# Mutations in a minibinder against ATP synthase subunit delta

The binder covers a mostly helical surface of ATP synthase subunit delta, where a hydrophobic patch lies between a cluster of glutamates and a pair of arginines. All structures and binding effects described here are computed, not measured.

Target sequence: MAVSEAIARRYASAYFDLAEEAGEVDRRGEELSEVAEALGDPRVVQVLASPRLSAEQRIETALALLEGRSEPVRNLMRLLIQHGRIAALPAVVTHYRRLSDEASGVVRAEVTAAIPVDRGLEERIGRTLSERLGGQVQTAVRQDPAILGGLIIRVGDRVIDGSVRTRLQQLRAALA

Starting binder sequence: MSSSSSSSKREEALELYRDFLELAEENEERLERAKEEGDREEIRRAEFVIRVYRHLVRIYRELLQ

Modelled complex:
Amino acid sequence: MAVSEAIARRYASAYFDLAEEAGEVDRRGEELSEVAEALGDPRVVQVLASPRLSAEQRIETALALLEGRSEPVRNLMRLLIQHGRIAALPAVVTHYRRLSDEASGVVRAEVTAAIPVDRGLEERIGRTLSERLGGQVQTAVRQDPAILGGLIIRVGDRVIDGSVRTRLQQLRAALA
Amino acid sequence: MSSSSSSSKREEALELYRDFLELAEENEERLERAKEEGDREEIRRAEFVIRVYRHLVRIYRELLQ
């Protein structure tokens, strides 16, 4: 059963708002991630979405699996199962992480690079962006050999162009 | 559709039982590694995942009786 990104975002926002009001954004995010690691497995989702069980049976199973977990995460799972949306759990985690990063001053940057990017290069790109943007930046890097001259950086809806043209203008200004 | 016989239902339950048992065992190895490294957060995560899979193993073991 398919769940739109808008629906997953709504669940993540509601869960985040509760965590923010409690001052526990990081703790609730880690708990959500831990729960999603186990319950988001396709085989567990198959069980929790099975039409062979009633919704109440699926909820009781999920809550038994979540013994000792916080009421917010238990309530989130109840709602997802009640509305047949347990398969959205990985997307809910992704959107929660985005909200958490934004609240802590972490900026997500999508970096398109002309060359292959391994993990070490990705880390260096992230560090460079953090130094240039004056804050905490998390990067998601992809390769597009067709781009001209290096890097295109997208931050939210803005595009920050690290192209050769911009670099030359910065160098020219620095030489006075 | 292959889900209409009691033998087919038993085969599905057995497959899930084996899957959850394997997942539990994999995470037990993960837990042992985390203990050797002293990684408290990884220990906690592995312990939770093991409990989830072991609970599902119990459910499906009972269905197979």

The 65-residue binder uses two helices. F20 on the first and F48, V52, L56 and Y60 on the second cover the hydrophobic patch, while binder R30, R44 and R45 pair with the glutamates. Below, residues belong to the binder unless marked as the target's.

## Trial 1: F to Y at position 48, I to Y at position 59

If tested, this pair should come out far ahead of the starting design. Y48 keeps the ring's contacts with target V35, A38 and R69, adds target E34, and hydrogen-bonds to the backbone of target L65. Position 59 only grazes the target, at T61 before and L53 after. The contacts suggest that Y48 contributes more, but neither mutation is isolated. Both are carried forward.

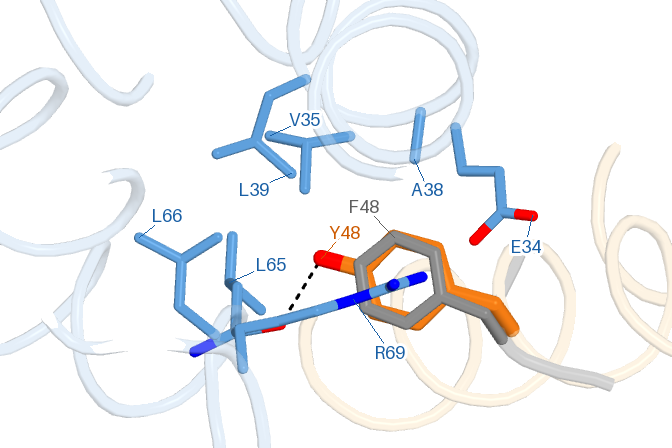
F to Y at position 48 (old side chain gray, new orange), with target residues including E34, L65 and R69 in blue. Only one of the repeated predictions is pictured each time, with dashes for its possible hydrogen bonds; some don't hold up in repeat predictions, and the text doesn't count them.

## Trial 2: L to M at position 16, F to Y at position 20

These mutations make predicted binding much weaker than in the best design so far. The binder shifts, and position 16 moves from target R43 to R52. F20 rests against target R43, V44 and V47, whereas Y20 only skims target V47, S50 and L53. Lost ring packing may explain the drop.

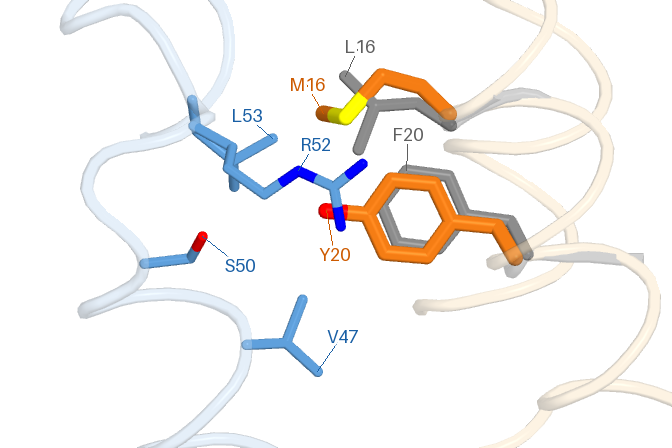
The mutations at positions 16 and 20 near target V47, R52 and L53, with the old binder superposed on the new pose.

## Trial 3: E to M at position 12, R to L at position 30, L to M at position 56

With these changes, modelled affinity falls steeply, and the binder has no reliable placement. E12 and R30 form salt bridges with target R52 and E37, respectively, which uncharged replacements cannot make. Methionine may also fit target V44 and L65 less well than L56 does.

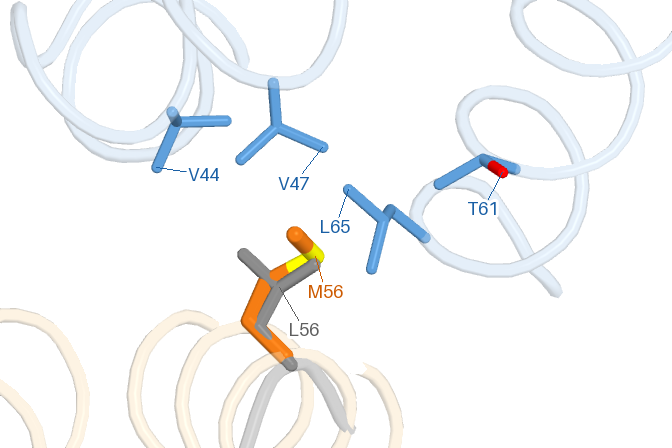
L to M at position 56, superposed on the earlier pose beside target V44 and L65.

## Trial 4: F to D at position 20, L to W at position 23, E to Y at position 41

The computed result is far weaker binding, with no dependable complex. Aspartate probably suffers beside target V44 and V47, where F20 supplies a nonpolar ring, and tryptophan may crowd target R43, the partner of L23. Removing the like-charge pairing of E41 with target E30 does not compensate.

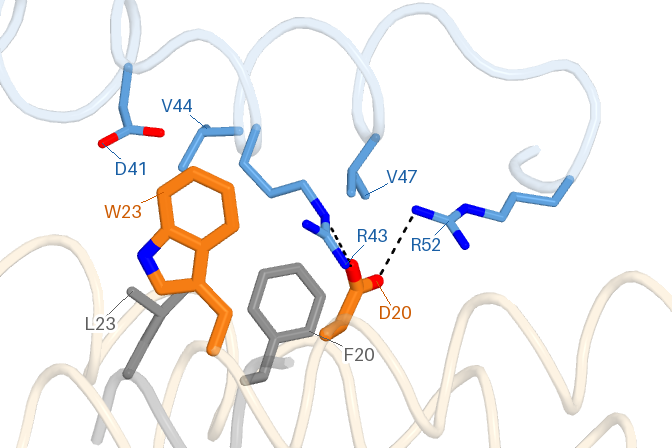
F to D at position 20 and L to W at position 23, near target R43, V44 and V47.

## Trial 5: F to K at position 20, Y to N at position 60

This pair severely compromises predicted affinity and leaves the binding mode uncertain. Both original rings lie against target V47, so charged and polar replacements plausibly strip that valine of its hydrophobic cover.

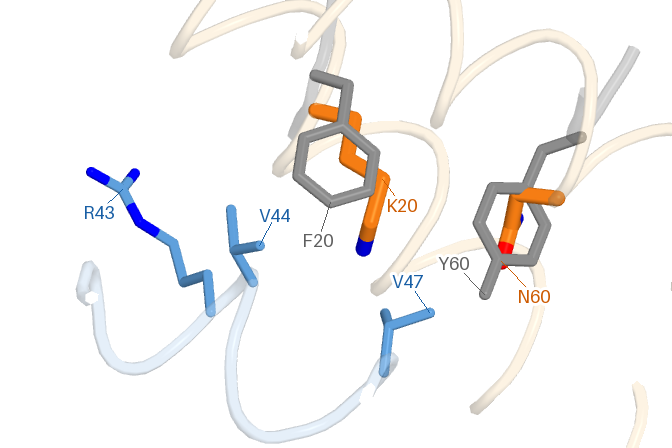
F to K at position 20 and Y to N at position 60, near target R43, V44 and V47.

## Trial 6: R to D at position 45, L to Q at position 56

This variant should fall far behind the best design so far, and it docks in no convincing way. R45 hydrogen-bonds to target S33 and pairs with target E37, in an acidic region likely to repel aspartate. Glutamine puts a polar amide where L56 meets target V44 and L65.

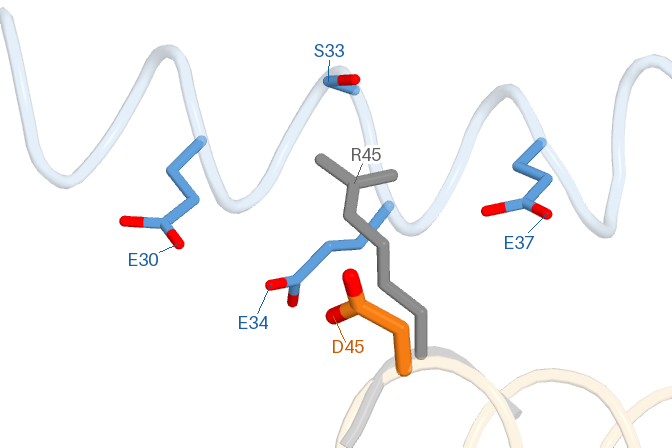
R to D at position 45, overlaid on the earlier pose near target S33, E34 and E37.

## Trial 7: K to R at position 9, E to K at position 41, R to H at position 45

Together these make modelled binding much weaker. K41 turns a like-charge pairing with target E30 into a salt bridge. However, H45 offers target E37 a hydrogen bond in place of arginine's salt bridge, and R9 brings positive charge close to target R52, against which K9 rests. V49 also loses contact with target E37 and A38. The costs apparently outweigh the new bridge.

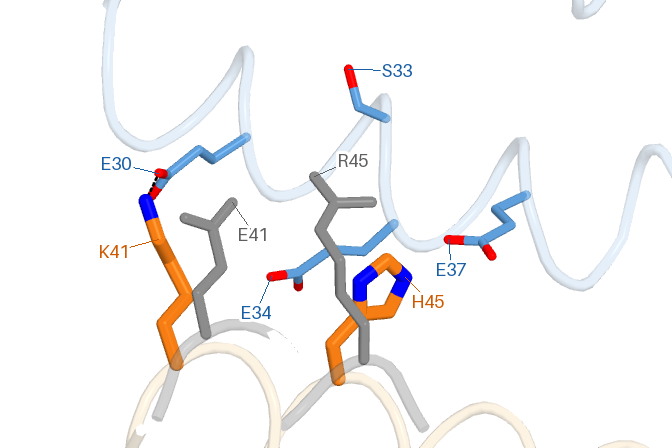
E to K at position 41 and R to H at position 45, near target E30, E34 and E37.

## Trial 8: K to E at position 9, R to Y at position 45

When both mutations are made, expected affinity drops sharply and no trustworthy arrangement emerges. Glutamate at position 9 should suit neighbouring target R52, so the likelier cause is the neutral tyrosine, which cannot replace the salt bridge from R45 to target E37.

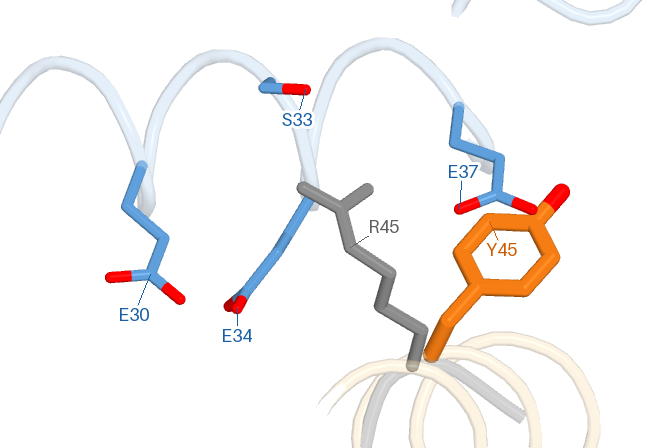
R to Y at position 45, overlaid on the earlier pose near target S33, E34 and E37.

## Trial 9: K to E at position 9, E to D at position 12, F to Q at position 20

Computation gives much weaker binding and an unresolved placement. Glutamine removes the ring that covers target V44 and V47, a probable cost. Reversing the charge beside target R52 and shortening the acid at position 12 have effects that cannot be separated from it.

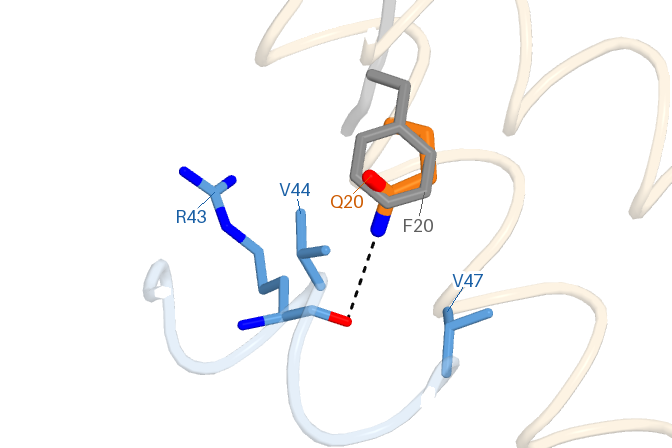
F to Q at position 20, beside target R43, V44 and V47.

## Trial 10: L to F at position 23, V to N at position 49

The double mutation greatly reduces predicted affinity. No reliable structure shows why. Phenylalanine may be too bulky where L23 meets target R43, while asparagine, a poor helix former, replaces a nonpolar contact with target E37 and A38.

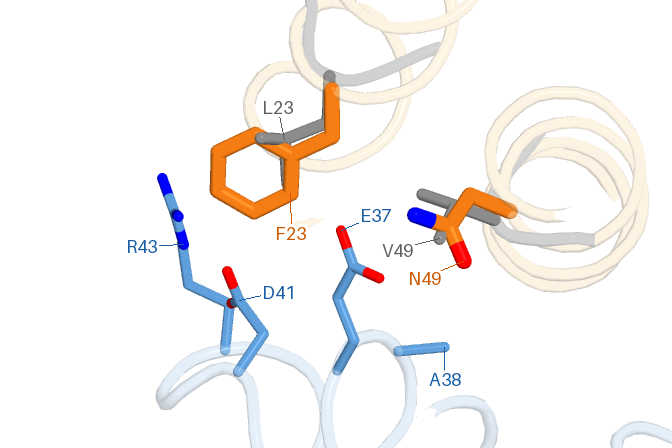
The mutations at positions 23 and 49, superposed on the earlier pose near target E37, A38 and R43.

## Trial 11: K to F at position 9, E to A at position 37, V to K at position 49

If tested, this variant should outperform the best design so far, still that of trial 1. Like valine, K49 lies against target E37 and A38, but its amine adds a salt bridge to that glutamate, a plausible source of the gain. F9 takes over lysine's contact with target R52, and binder position 37 has no lasting contact before or after. All three mutations are carried forward.

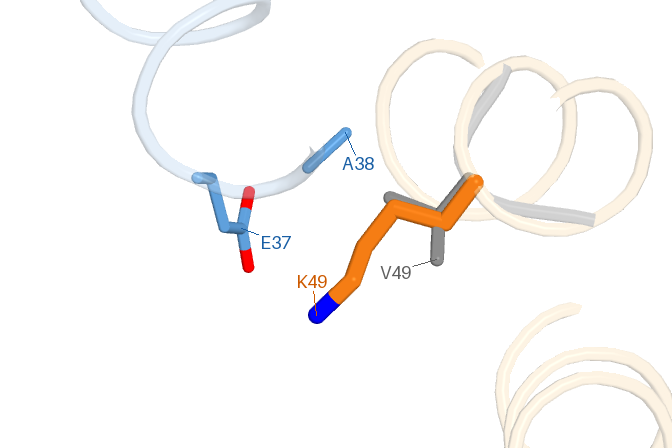
V to K at position 49, beside target E37 and A38.

## Trial 12: S to T at position 5, R to K at position 45, Y to F at position 53

These mutations leave predicted binding about the same and are not kept. K45 gives up arginine's bonds to target S33 and E37, and position 5 loses a glancing contact with target R52, while F53 settles more closely against target V44. That packing may offset the losses, or K49 may make R45 less necessary.

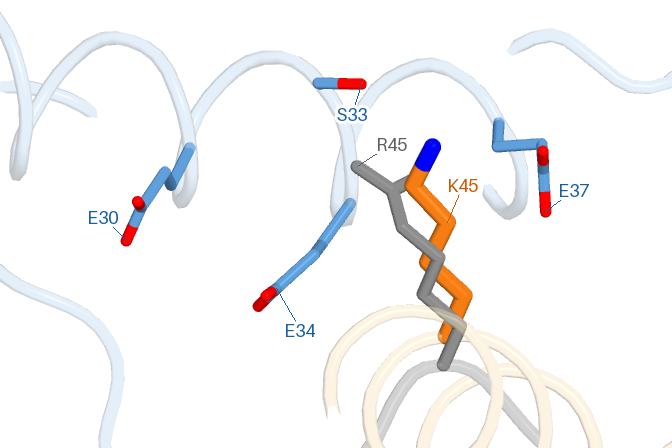
R to K at position 45, near target S33, E34 and E37.

## Trial 13: V to A at position 52, Y to M at position 59

With this pair, computed affinity plunges and the binder's position becomes uncertain. V52 sits against target L39 and L65, where the smaller alanine would probably leave a gap. Y59 only brushes target L53, although its replacement may also contribute.

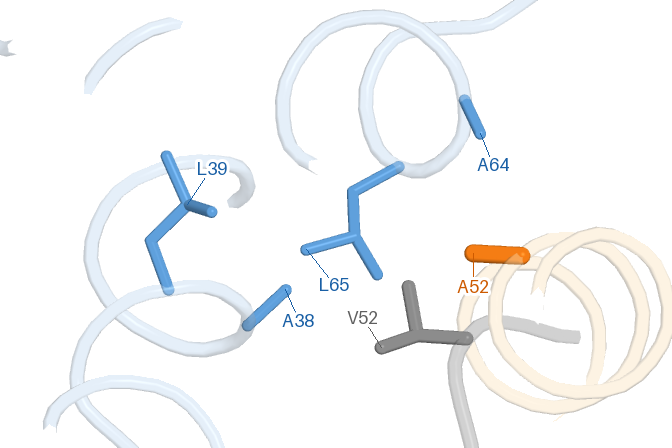
V to A at position 52, near target A38, L39 and L65.

## Trial 14: S to P at position 2, R to K at position 54

The calculation gives essentially unaltered binding, and neither mutation is kept. Neither position contacts the target consistently, before or after. A hydrogen bond from R51 to the backbone of target E67 disappears without evident cost.

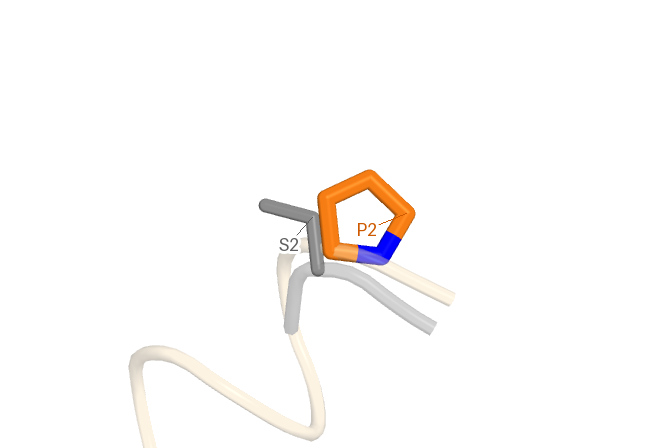
S to P at position 2, with no target residue near enough to draw.

## Trial 15: L to Y at position 23, Y to D at position 48, V to Y at position 52

This combination badly compromises expected affinity, leaving no credible docking. Aspartate removes the ring lying across target V35, A38 and L39 and brings negative charge toward target E34. The new tyrosines may be too large where V52 meets target L65 and L23 meets target R43.

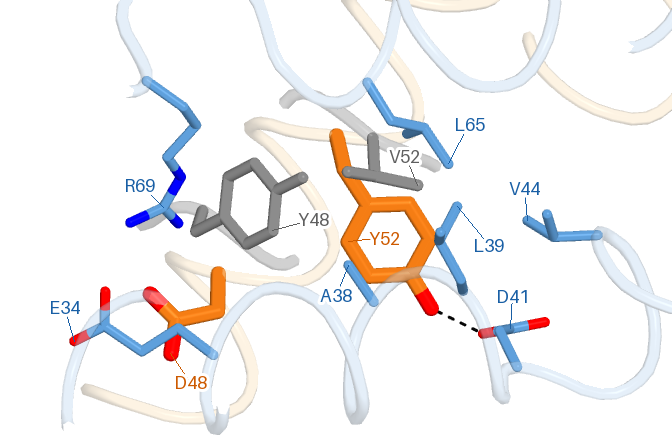
Y to D at position 48 and V to Y at position 52, near target E34, L39 and L65.

## Trial 16: F to E at position 9, A to S at position 37, Y to F at position 48

This variant should come out roughly level with the best design so far, and it is not kept. E9 adds a salt bridge to target R52, while S37 makes no steady contact. F48 retains most ring packing but loses target L39 and the hydrogen bond to target L65. Gain and loss may cancel, or both may be small.

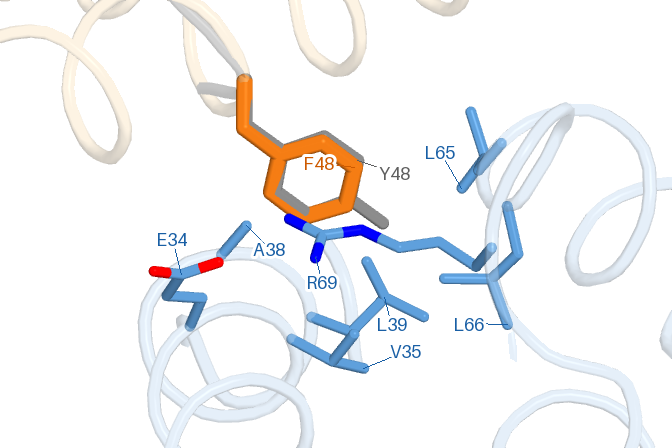
Y to F at position 48, near target L39, L65 and R69.

## The resulting design and what the target favors

The best design overall comes from trial 11 and is predicted to bind far better than the start. It carries F9, A37, Y48, K49 and Y59.

Final binder sequence: MSSSSSSSFREEALELYRDFLELAEENEERLERAKEAGDREEIRRAEYKIRVYRHLVRYYRELLQ

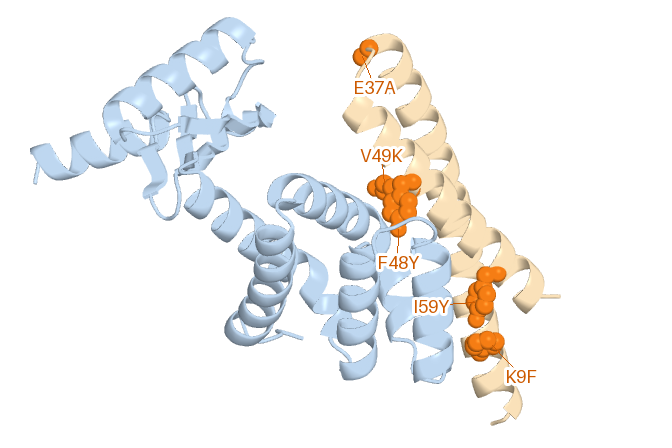
The final complex, with the target pale blue, the binder pale orange and mutated side chains as orange spheres.

The predictions favor nonpolar cover for the target's hydrophobic patch: phenylalanine at binder position 20, aromatic rings at 48 and 60, and aliphatic side chains at 52 and 56, with leucine at 23 against target R43. They also favor positive charges at 30, 44, 45 and 49, facing target E30, E34 and E37. Position 9, beside target R52, appears to accept phenylalanine or glutamate.

Because every trial combines mutations, individual preferences remain inferences. The predictions disfavor variants with polar replacements at 20 or 56, aspartate at 45 or 48, loss of positive charge at 45, aromatic bulk at 23, or a marked change of size at 52.